Biochemist: The target is a bacterial PLAT domain-containing protein, with this sequence: MAIPSGSGTEVLKVALTAGVTNAESVILTGVANHIYTILSVTLCETSGNAETFDMYVDDDAGGTDYEVLSDSALGANETFVYNDRLVLSGTDALCVQLASAGDVDVVVSYIDQDWT

The starting design is a 68-residue minibinder: SASDEELKNLNLGIAVYSKLIPRAEALVAKTAGEDGELAQMADRNLEILKQEKQLFQEWKAAVEAEMS

Where do they meet?

Structural biologist: Two binder helices lie across the target's strands. On helix 1, E6, L10, L12, V16, Y17 and L20 cover target V11, L12, V14, L16, T42, V107 and S109, while R23 reaches the area around target N77. On helix 2, N45, I48 and L49 gather at target V81, E52 hydrogen-bonds to target S40 and S109, and L55, F56 and W59 surround target L12. All structures and outcomes here are computed, with no experiment to confirm them.

Biochemist: Each round compares a replacement in the binder with the parent sequence, the best design so far. What does L49->H do?

Structural biologist: Predicted binding is greatly reduced. L49 rests against target V81, whereas the histidine variant has no reliable placement on the target. Trading a hydrophobic contact for a polar ring may be too costly in this sequence. The parent sequence stays.

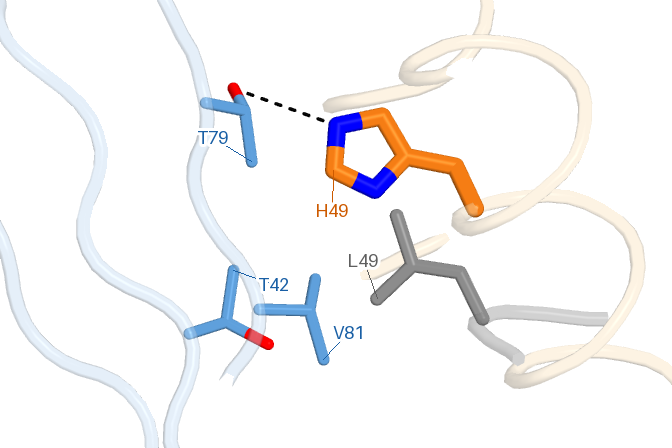
L49->H beside target T42, T79 and V81, with the old side chain in gray, the new one in orange and target residues in blue. These views use one predicted model apiece and draw its polar contacts as dashes; the text follows the consensus of the predictions, so the two can differ.

Biochemist: What about V16->A, on helix 1?

Structural biologist: Predicted binding is improved, and this becomes the parent sequence. Valine touches target L16 and V107; alanine keeps only V107. Binder N9 now meets target K13 and hydrogen-bonds to the backbone of target V14, and binder L20 reaches target C44. Meanwhile binder L12 leaves target V14 and L16, and binder R23 loses its bond to target T79. The smaller side chain perhaps lets the helix settle differently against the strands.

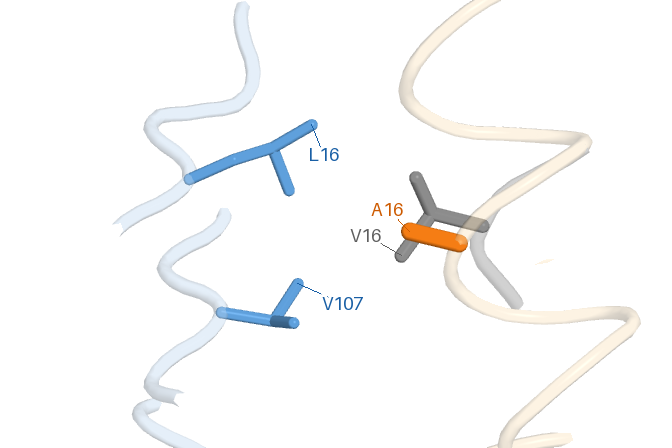
V16->A with target L16 and V107.

Biochemist: How does N9->I fare on that same helix?

Structural biologist: It sharply reduces predicted binding, so N9 stays. Asparagine lies against target K13 and bonds to the backbone of target V14, but with isoleucine the binding arrangement becomes uncertain. A hydrocarbon side chain cannot hydrogen-bond as an amide does, which plausibly explains the loss.

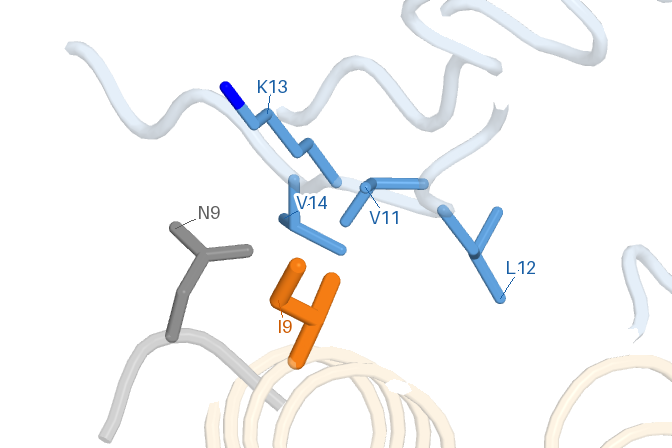
N9->I alongside target V11, L12, K13 and V14.

Biochemist: And L10->I, next door?

Structural biologist: Predicted binding is much reduced, and leucine is kept. L10 contacts target L12, while isoleucine finds no consistent partner. The two are the same size, but isoleucine branches closer to the backbone, so shape seems to matter here beyond hydrophobicity.

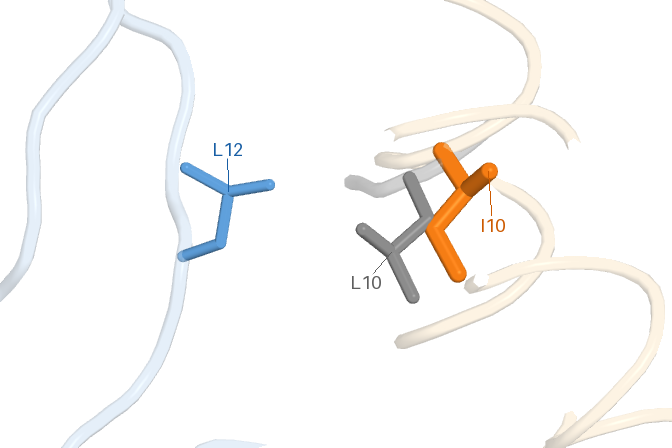
L10->I near target L12.

Biochemist: What does L49->H do in the parent sequence carrying A16?

Structural biologist: Here predicted binding is improved, and H49 is carried forward. Leucine sits against target T42 and V81; histidine only grazes these and target T79. Binder R23 regains its bond to target T79 and binder M41 meets target E78, although binder L20 loses target C44 and V107, and binder I48 loses target N83.

Histidine's own faint contacts don't explain the gain. Still, this variant differs from the earlier histidine variant only at binder position 16, so the predicted effect on helix 2 depends on a residue in helix 1.

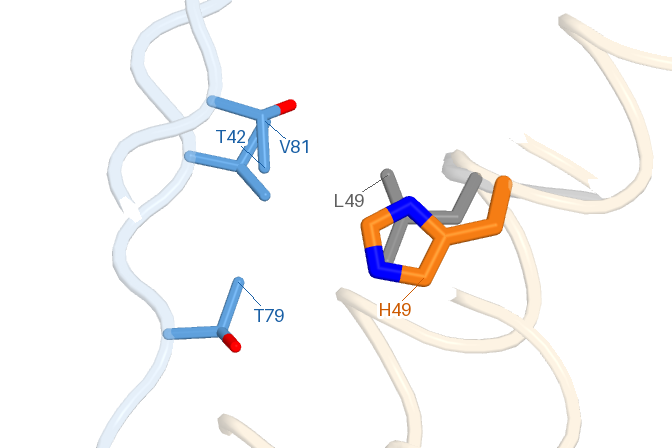
L49->H in the A16 background, with target T42, T79 and V81.

Biochemist: Back on helix 1, what happens with Y17->I?

Structural biologist: Predicted binding is strongly reduced, so tyrosine remains. Y17 lies against target V107, and the isoleucine variant cannot be placed with confidence. A shorter, branched side chain probably cannot cover the strand surface as the ring does.

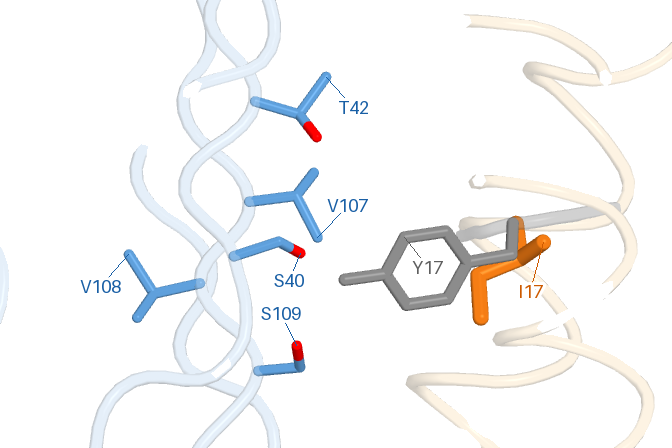
Y17->I laid onto the earlier design's pose, with target S40, T42, V107, V108 and S109.

Biochemist: And W59->L, toward the end of helix 2?

Structural biologist: That reduces predicted binding by a wide margin, and W59 is retained. Tryptophan spans target V11, L12 and I111, whereas leucine touches target I3 instead. Binder N9 also loses target K13 and V14, and binder A16 loses target V107. New contacts from binder Y17 to target S109 and binder L20 to target V107 don't compensate. The broad indole ring may hold this end of the interface in position.

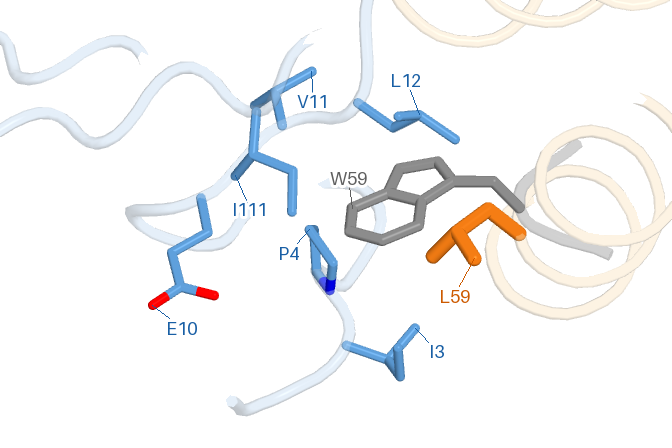
W59->L among target I3, V11, L12 and I111.

Biochemist: What comes of F56->N, one turn away?

Structural biologist: Predicted binding is severely reduced, leaving the parent sequence as it is. F56 fits against target L12, K13, V14 and S109; with asparagine, no dependable complex emerges. A small polar amide is presumably a poor filler for this largely nonpolar patch.

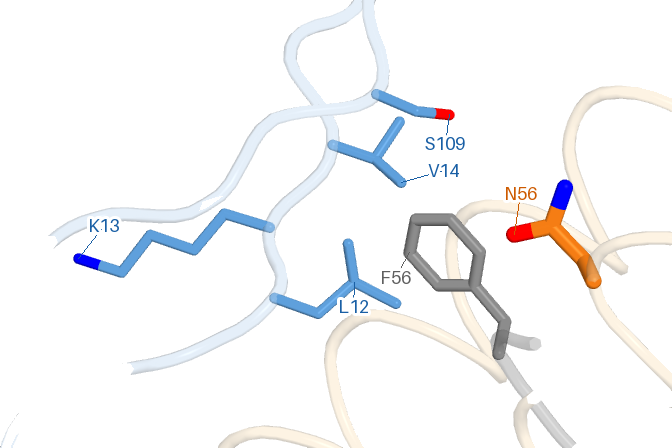
F56->N with target L12, K13, V14 and S109.

Biochemist: How about R23->P, in helix 1?

Structural biologist: Predicted binding is essentially unchanged, so R23 stays. Arginine touches target C44 and hydrogen-bonds to target T79 and the backbone of target E45 and N77. Proline makes no lasting contact, while binder Y17 gains target S109 and binder A16 loses target V107. Proline also tends to disturb helices, and the contacts don't explain this tolerance. Possibly those hydrogen bonds are worth little more than bonds to water.

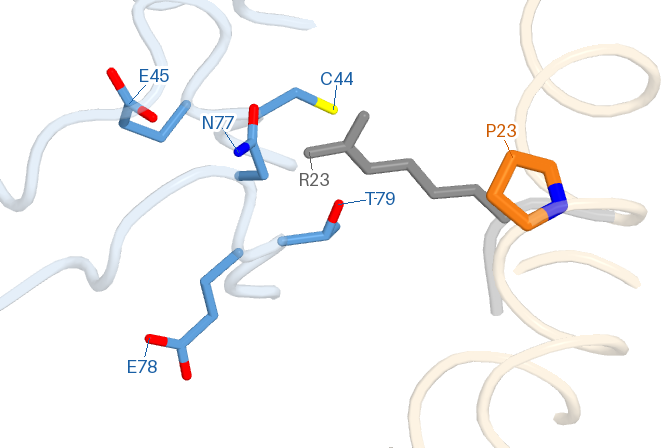
R23->P near target C44, E45, N77, E78 and T79.

Biochemist: What does the round with H49->T show?

Structural biologist: Predicted binding is greatly reduced, and histidine is kept. H49 only brushes target T42, T79 and V81, yet threonine leaves the binder's placement unresolved. Both leucine and histidine support a complex when A16 is present, so threonine may be too short, or its early branching may suit helix 2 poorly.

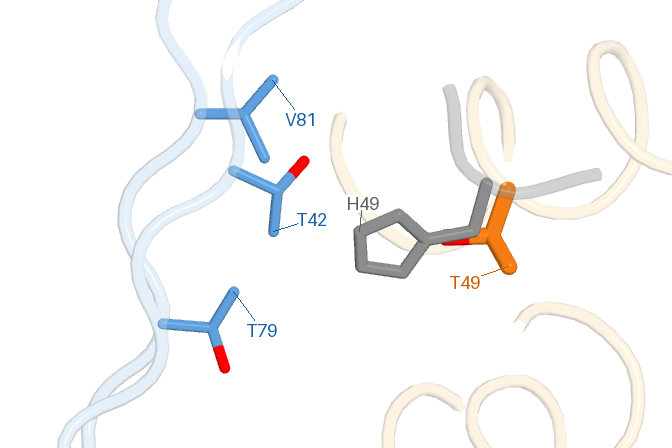
H49->T laid onto the earlier design's pose, with target T42, T79 and V81.

Biochemist: And A42->R, earlier in helix 2?

Structural biologist: This improves predicted binding, and R42 joins the parent sequence. Alanine has no regular target partner, but arginine forms a salt bridge with target E78. Binder R23 adds a bond to that glutamate's backbone, binder L27 leans against it, and binder L20 recovers target V107. Binder A16 loses target V107, and binder R44 loses a bond to the backbone of target V81. A long, positive side chain appears to secure the binder around the acidic residue.

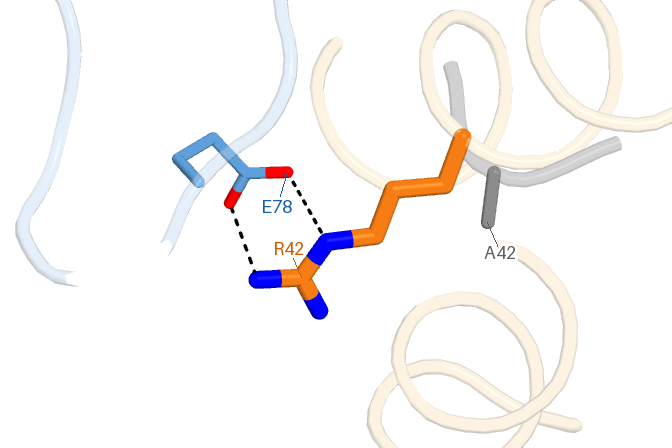
A42->R with target E78.

Biochemist: What is the effect of F56->Y?

Structural biologist: It leaves predicted binding about the same, so F56 remains. Tyrosine preserves the contacts with target L12, K13, V14 and S109 and adds hydrogen bonds to the target's K13 backbone and S109. The ring likely does most of the work, with the new bonds merely repaying the cost of taking a hydroxyl out of water.

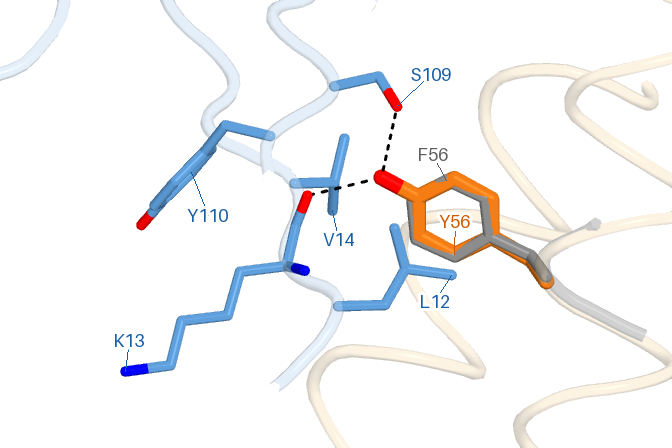
F56->Y beside target L12, K13, V14, S109 and Y110.

Biochemist: And E52->L, in the middle of helix 2?

Structural biologist: Predicted binding is roughly unchanged, and E52 is kept. Glutamate's hydrogen bonds to target S40 and S109 give way to glancing contacts with those serines and target L39. Burying a charge is costly, so removing it may offset the lost bonds.

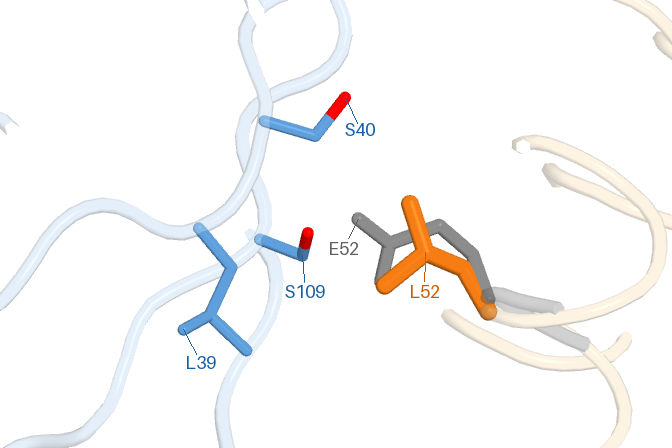
E52->L near target L39, S40 and S109.

Biochemist: How does F56->R compare with the parent sequence?

Structural biologist: Predicted binding is heavily reduced, so phenylalanine stays. Its fit against target L12, K13, V14 and S109 gives way to an uncertain complex. Arginine is large, but flexible and charged. Taken with asparagine and tyrosine, this suggests that the patch favors an aromatic ring.

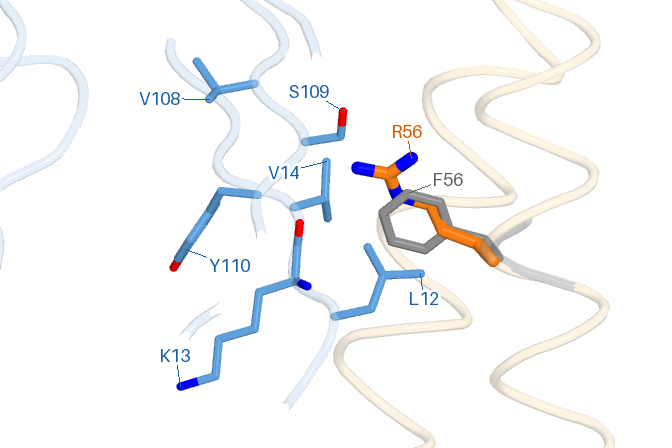
F56->R laid onto the earlier design's pose, with target L12, K13, V14 and S109.

Biochemist: What about R42->I?

Structural biologist: Predicted binding is steeply reduced, and R42 is retained. Isoleucine cannot form the salt bridge to target E78, and the variant has no trustworthy docked position. Since alanine supports a complex without that bridge, I suspect a further penalty for branched, nonpolar bulk near the glutamate.

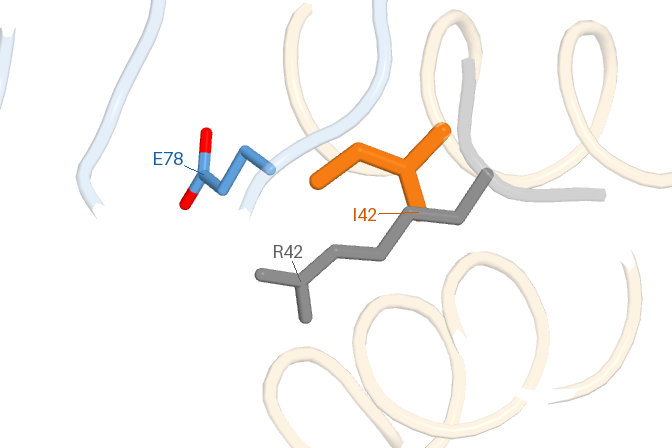
R42->I beside target E78.

Biochemist: And M41->R, the neighboring position on helix 2?

Structural biologist: Predicted binding is about unchanged, so methionine remains. M41 touches target E78, while arginine here makes no persistent target contact. The methionine contact seems dispensable, and an extra positive charge may offer little with binder R42 already paired to that glutamate.

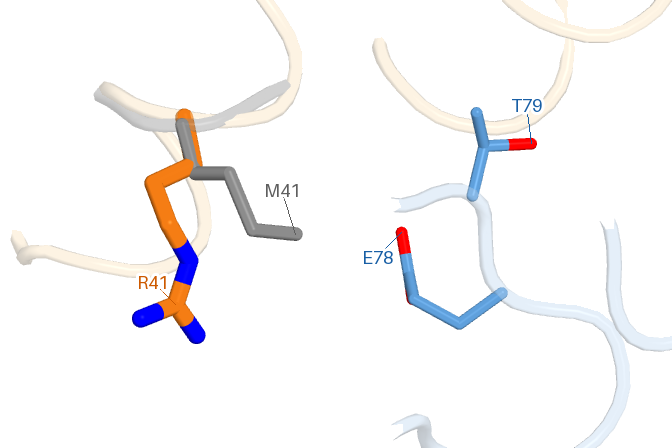
M41->R with target E78 and T79.

Biochemist: What does E66->L do?

Structural biologist: It leaves predicted binding practically unchanged, and E66 stays. At the end of helix 2, glutamate has no stable contact with the target, whereas leucine reaches target S5. Touching a small polar residue at the periphery probably adds little.

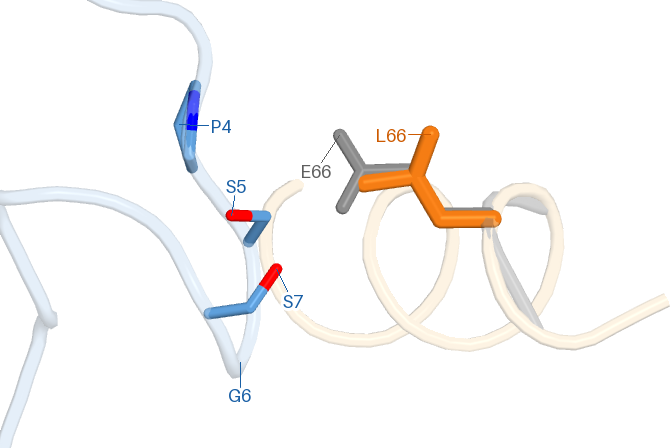
E66->L near target P4, S5, G6 and S7.

Biochemist: Which design ranks highest overall?

Structural biologist: The one carrying V16->A/A42->R/L49->H. Its predicted binding is greatly improved over the start, and its interface is modelled with confidence. Its sequence is: SASDEELKNLNLGIAAYSKLIPRAEALVAKTAGEDGELAQMRDRNLEIHKQEKQLFQEWKAAVEAEMS

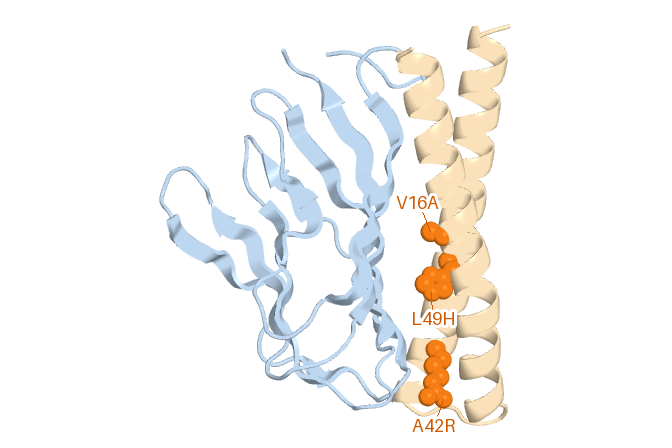
The whole final complex, with the target in pale blue, the binder in pale orange and the side chains of V16->A/A42->R/L49->H as orange spheres.

Biochemist: So what does this target want from a binder?

Structural biologist: The predictions favor well-shaped hydrophobic cover around target L12, supplied by binder L10, W59 and either phenylalanine or tyrosine at 56. They also favor binder Y17 against target V107, binder N9 bonding to the backbone of target V14, and binder R42 pairing with target E78. Small alanine is preferred to valine at binder position 16, and histidine at 49 helps with that alanine but hurts with the valine.

Binder positions 23, 41, 52 and 66 each tolerate the one replacement tried, so a visible contact need not carry the interface. What the predictions argue against is giving up the aromatic rings at binder positions 17, 56 and 59, or introducing side chains that branch near the backbone at the sensitive sites: isoleucine at 9, 10, 17 or 42, and threonine at 49.